The target, a DUF1579 domain-containing protein: MTTTLALPPQHVEQMARLARFHRNVRWTGTIQPGSYGPGSPALTTIGEARYRTIQNGLWILGEHEQDVYLTDGTFVRHTQLHWIAGWDPETGEYQASTADSEGHFTFLTGHIAGRLLTFDSIGHPRLRTRLFWHVADAETMTWRTEVSVEGGPYELVERNVCTTL

The starting nanobody (VHH): QVQLQESGGGLVQAGGSLRLSCTTSGRTSHHYQYSWFRQAPGEEREFVGAIFDINGTPYYADSVKGRFTISRDNAKNTFYLQMNSLKTEDTAVYYCAAQELFFFQFDEDPEYWGQGTQVTVSS

A model of the two together, with the target as the first chain:
Amino acid sequence: MTTTLALPPQHVEQMARLARFHRNVRWTGTIQPGSYGPGSPALTTIGEARYRTIQNGLWILGEHEQDVYLTDGTFVRHTQLHWIAGWDPETGEYQASTADSEGHFTFLTGHIAGRLLTFDSIGHPRLRTRLFWHVADAETMTWRTEVSVEGGPYELVERNVCTTL
Amino acid sequence: QVQLQESGGGLVQAGGSLRLSCTTSGRTSHHYQYSWFRQAPGEEREFVGAIFDINGTPYYADSVKGRFTISRDNAKNTFYLQMNSLKTEDTAVYYCAAQELFFFQFDEDPEYWGQGTQVTVSS
């Protein structure tokens, strides 16, 4: 008498949908002026993300790396982030967390609408961060970040164009 | 609870140099961007330049590029503003400021500020 616990079909389906947005990519992009505080310049980005499924399909683990430059090519900063994402059967939403090279840990919840995966941060009293991953066609993916301060309107901070590796 | 203390201000003739220091204490385990701002009487604060406490290079407002240099000494928890080729227009109270870095960037005034140090450039 042996019982093997298997993921329900709905959970497997949700993770497969989520995985379509979690592909190994390289990106280039831009960061808006003021994103590092008043007076900070527009910046450019080059980054990479790599993902794999872990824990028998319950989670997707990712590693993100990004370099940021002034528009004249001067290096500004390097960042790293670990990403874990999965489906929450209790809420019917996706859930994720990040741990980054700046010392922050962030929780997010998300949903898919067609070709758009959206995550919203939770828990910070003043800031709300929204991440978008958009698969526009078979070969084009973008991601962007918008931020709301003190309940104000979401403002674009960063936009990246991704190429599958 | 980051605390910041500026020093090194004073009176200097146009064309001269000064070095300001910003000593930090009370930092958490997070990383920070440190900035210099200045404010002349009756004017709004003006960004001068910034430096990260980790992997990165400083950057500057256009009005000071080529004349001012920001550097850091992590062993002393100190950041510097080297001001060369000073002009009378550089006369202001100079402030050191700090803001926690987040992977998800935001556009907001720094959370922590020093008390300021006066720089006066005479002609």

The site combines target strands, carrying hydrophobic residues such as L81, L131 and V147, with loops around Y36, E102 and R126. The nanobody's CDR3 loop lays a run of phenylalanines against the strands, CDR1 meets target E102 and H104, and CDR2 lies beside target Y36 and V76. Numbering is sequential along each chain, not an antibody scheme. All structures and binding effects here are computed, so experiments might show something different.

## Design 1: F104→L

Can leucine stand in for CDR3's F104, which rests on target T129, L131 and T145?

Prediction: The substitution is computed to be neutral, and the start remains the working design. Leucine may be hydrophobic enough to serve, though the variant's pose is uncertain.

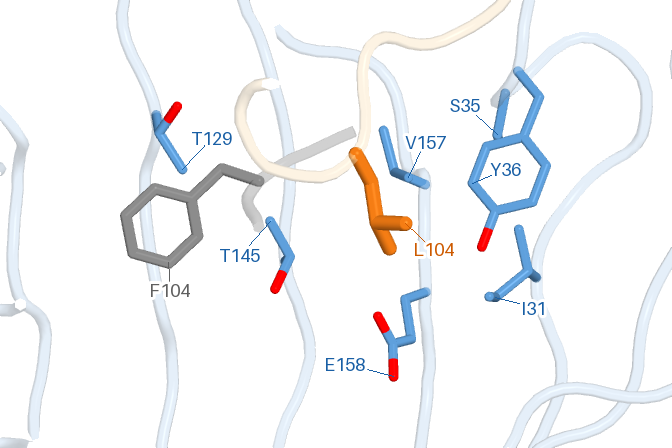
F104→L overlaid on the earlier pose near target T129 and T145, with the old side chain gray, the new one orange and target residues blue. Only one of the repeated predictions is pictured each time, with dashes for its possible hydrogen bonds; the description keeps to bonds found in a majority of the models.

## Design 2: L101→F

CDR3's L101 hydrogen-bonds through its backbone to target H104. What does phenylalanine do here?

Prediction: Predicted affinity falls, so leucine stays. No reliable pose emerges, but the ring may be too bulky.

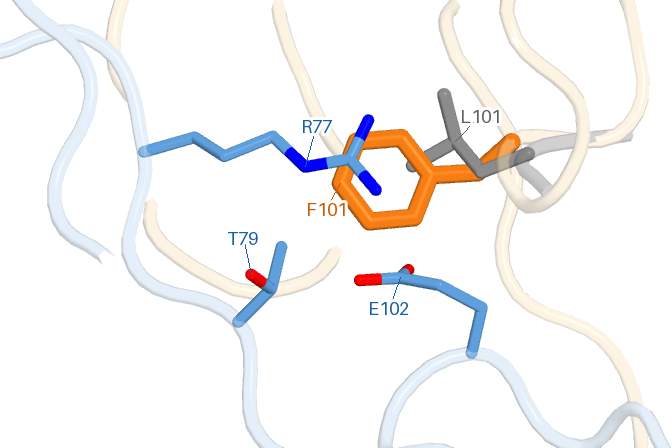
L101→F overlaid near target R77, T79 and E102.

## Design 3: Q33→A + F104→Y

CDR1's Q33 hydrogen-bonds to the backbone of target Y36, while F104 contacts target T129, L131 and T145. What if both change?

Prediction: The calculation disfavors the pair, which is dropped. Shortening residue 33 or burying a hydroxyl at 104 could be responsible, but the pose is uncertain and neither is tested alone.

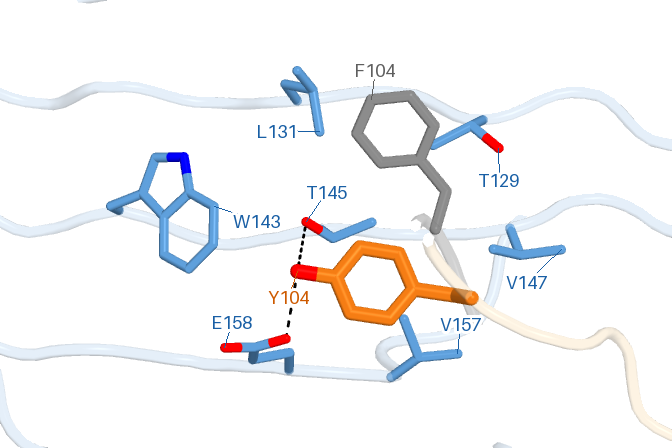
F104→Y near target T129, L131 and T145.

## Design 4: F52→L

CDR2's F52 nestles against target Y36, V76 and R77. How does leucine compare?

Prediction: This is a predicted loss, and F52 stays. The ring probably fills this space better, although there is no dependable pose to check.

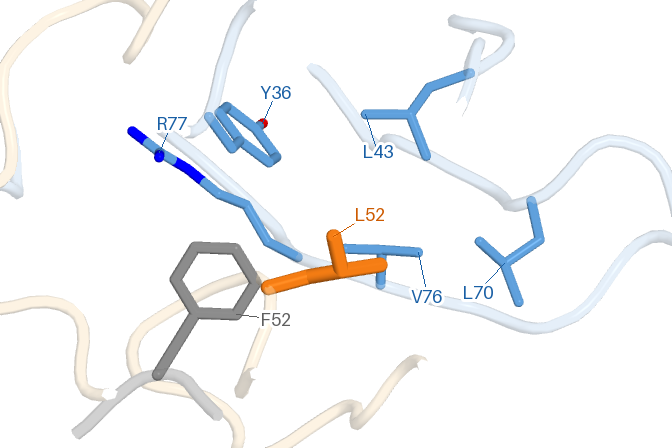
F52→L overlaid near target Y36, V76 and R77.

## Design 5: P110→V

CDR3's P110 only grazes target P38. Does a valine there matter?

Prediction: Valine is computed to be unfavorable and is set aside. The variant cannot be placed confidently, and so slight a contact explains little. Proline may help shape the loop.

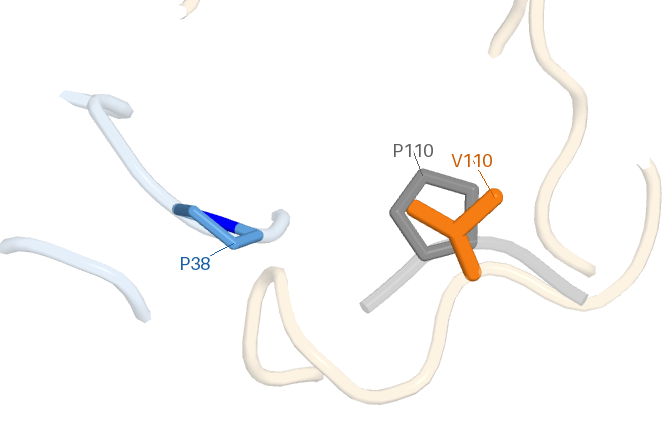
P110→V overlaid near target P38.

## Design 6: F103→R

CDR3's F103 lies against target L81 and D100, and its backbone hydrogen-bonds to D100. How does arginine fare?

Prediction: It is predicted to be deleterious, so F103 remains. The pose is unresolved, but any attraction to target D100 apparently fails to replace the ring's packing.

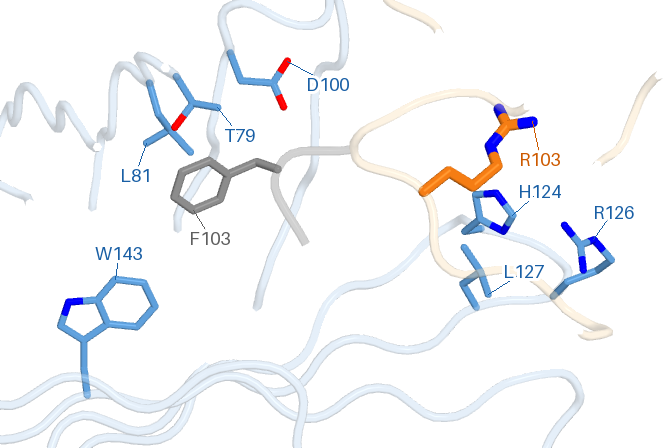
F103→R overlaid near target L81 and D100.

## Design 7: Y59→L

CDR2's Y59 leans on target S40 and P41. What happens with leucine?

Prediction: Predicted affinity falls, and tyrosine is retained. Aromatic rings often pack well against proline, a plausible reason, though the variant has no trustworthy pose.

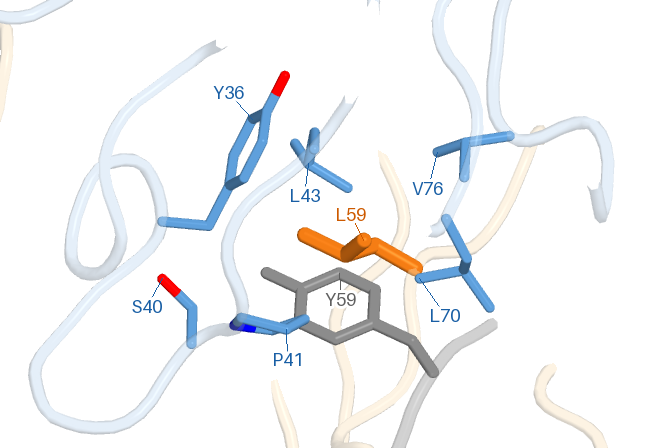
Y59→L near target S40 and P41.

## Design 8: E108→Y

CDR3's E108 forms a salt bridge with target R126. What comes of trading its charge for a ring?

Prediction: Predicted affinity rises, and this becomes the working design. Y108 packs against target S35, V149 and V157. Binder F103, F104 and Q105 also gain contacts, while D107 leaves target G34. Covering hydrophobic surface seems worth more here than the salt bridge.

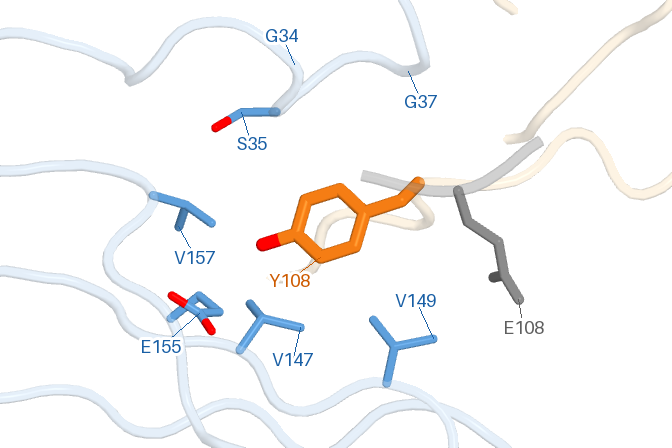
E108→Y near target S35, V149 and V157.

## Design 9: F104→P

In the new working design, F104 sits among target L81, W83, T98, L131 and W143. What does proline do?

Prediction: The calculation disfavors it, and F104 stays. The pose shifts, placing P104 on target T129, T145 and V147, while binder L101 and F103 lose contacts. Proline probably constrains the backbone and lacks the reach of phenylalanine or leucine.

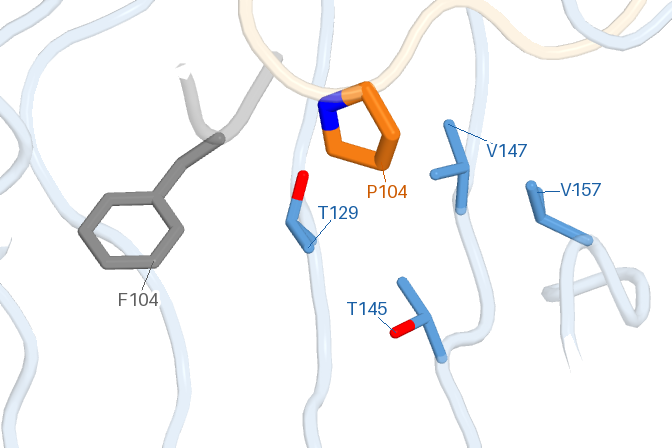
F104→P near target T129, T145 and V147, with the old binder overlaid on the new pose.

## Design 10: F106→G

CDR3's F106 contacts target S35, Y36 and V157. What if its side chain is removed?

Prediction: Predicted affinity holds about level, and the working design keeps F106. Glycine merely brushes the target and some other contacts disappear, but new packing by binder Q105, D107 and Y108 may compensate.

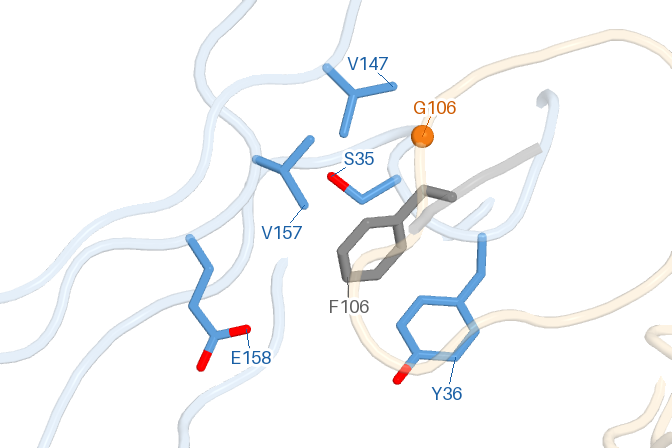
F106→G near target S35, Y36 and V157.

## Design 11: I54→E

CDR2's I54 has no consistent target contact. Does glutamate change anything?

Prediction: It brings a predicted gain and is carried forward. E54 forms a salt bridge with target R77, and binder H30, L101 and Y108 add contacts. A polar side chain likely suits this spot better than an idle hydrophobic one.

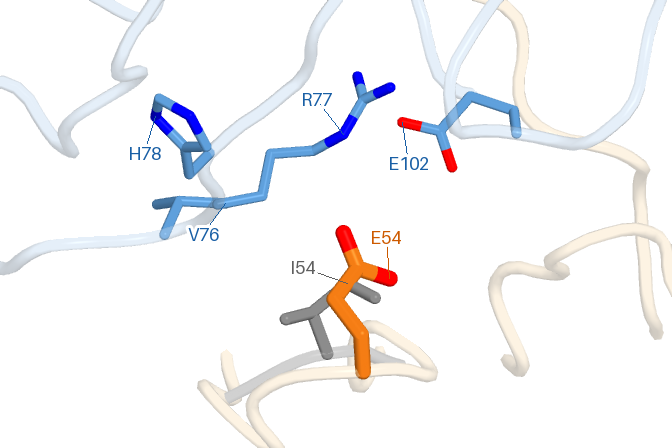
I54→E near target R77, H78 and E102.

## Design 12: H31→I + Q105→I

CDR1's H31 packs against and hydrogen-bonds to target E102, while CDR3's Q105 hydrogen-bonds to target T106 and T129. What if both become isoleucine?

Prediction: Predicted affinity falls sharply, and neither is kept. Isoleucine cannot make side-chain hydrogen bonds, a likely cause, but the pose is uncertain and the two effects cannot be separated.

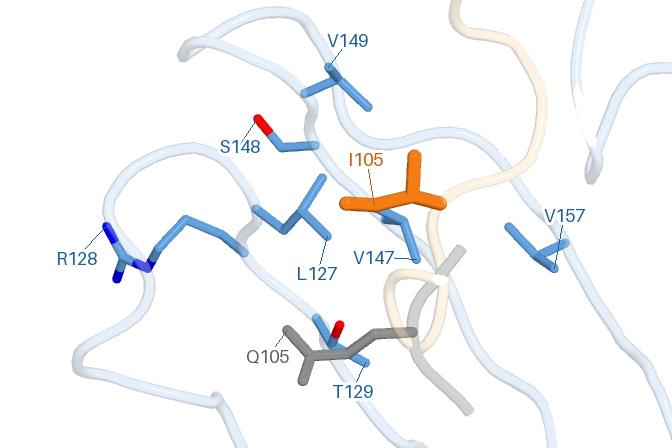
Q105→I overlaid near target L127, T129 and V147.

## Design 13: T57→V

CDR2's T57 hydrogen-bonds to the backbone of target F75. What follows when a methyl replaces its hydroxyl?

Prediction: Valine is favored by the calculation and joins the working design. It only skims target L70, T74 and F75, while binder F52 gains contact with target L43 and Y108 loses a hydrogen bond. These contacts do not clearly explain the gain.

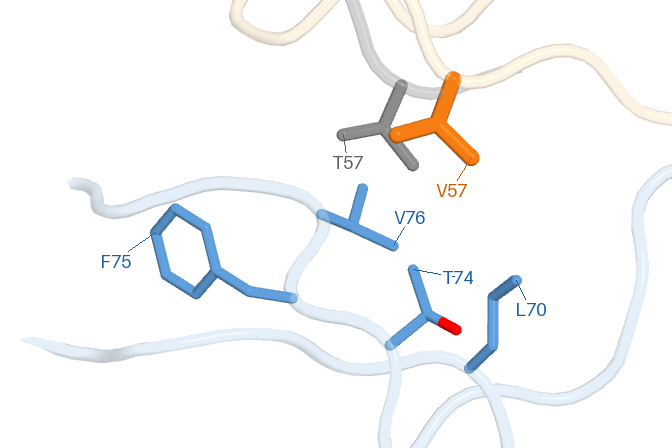
T57→V near target L70, T74 and F75.

## Design 14: Q33→I + N55→S

Binder Q33 touches target Y36 and hydrogen-bonds to its backbone, while CDR2's N55 rests on target F75 and V76. How do isoleucine and serine fare together?

Prediction: The pair is predicted to be beneficial, and both are kept. I33 retains the packing without the hydrogen bond. S55 keeps its neighbors and adds a hydrogen bond to the backbone of target V76. Either substitution, or both, could be responsible.

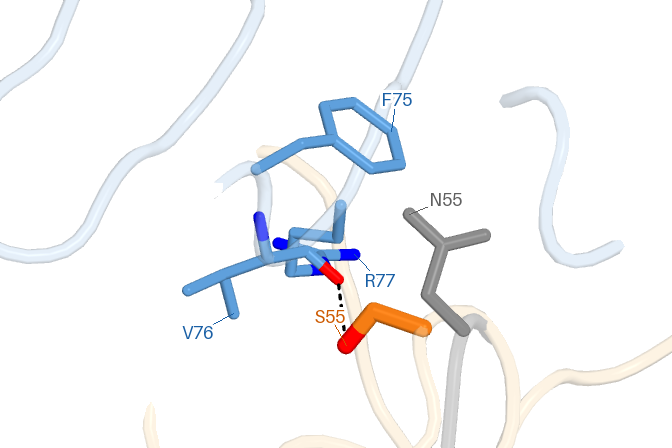
N55→S near target F75, V76 and R77.

## Design 15: Y59→S

Binder Y59 now covers target G39, S40 and P41. What does the much smaller serine do?

Prediction: The predicted loss is large, so Y59 stays. S59 hydrogen-bonds to target Y36 but gives up the ring's packing, and nearby framework contacts rearrange. Taken with the leucine result, this suggests that the target loop needs a broad aromatic surface.

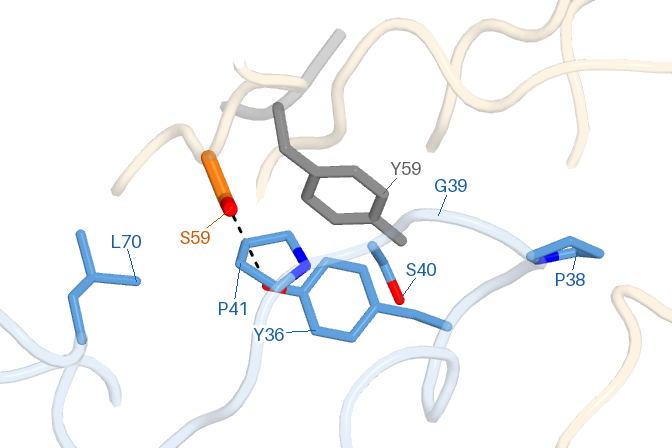
Y59→S near target Y36, G39, S40 and P41.

## Design 16: E54→S

Binder E54 now lies against target R77 and hydrogen-bonds to the backbone of H78, close to the like-charged target E102. Does its charge matter?

Prediction: Serine is predicted to be neutral, and E54 stays. S54 hydrogen-bonds to the backbone of target V76, suggesting that polarity matters more here than charge.

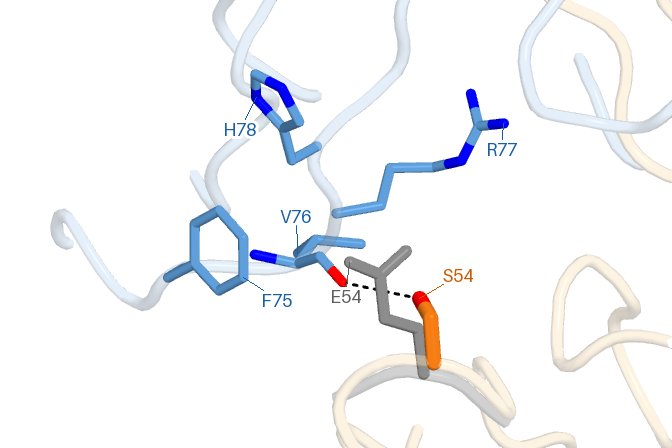
E54→S near target V76, R77 and H78.

## What this target wants

The best of the series is design 14, which carries Q33→I + I54→E + N55→S + T57→V + E108→Y. Its predicted affinity is far above the start's, and its interface is modelled with confidence.

Its sequence: QVQLQESGGGLVQAGGSLRLSCTTSGRTSHHYIYSWFRQAPGEEREFVGAIFDESGVPYYADSVKGRFTISRDNAKNTFYLQMNSLKTEDTAVYYCAAQELFFFQFDYDPEYWGQGTQVTVSS

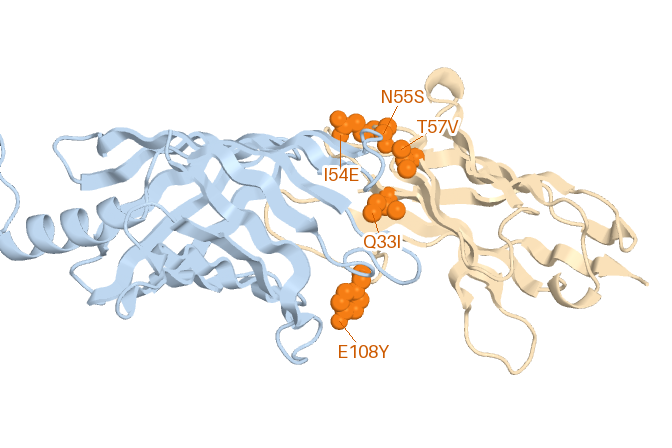
The final complex, with the target pale blue, the binder pale orange and side chains that differ from the start as orange spheres.

The predictions favor a hydrophobic CDR3 spread over the target's strands: phenylalanine at 103 against target L81, phenylalanine or leucine at 104, and tyrosine rather than glutamate at 108 near target V149. Binder F106 makes many contacts, yet its ring appears dispensable.

In CDR2, they favor aromatic rings at 52 and 59, facing the target's Y36 to P41 loop, along with a polar residue at 54 and valine at 57. Binder I33 and S55 are supported only as a pair, as is keeping the hydrogen-bonding H31 and Q105.

The calculations weigh most heavily against serine at 59 and isoleucines at both 31 and 105. They also disfavor leucine at 52 or 59, phenylalanine at 101, arginine at 103, proline at 104 and valine at 110.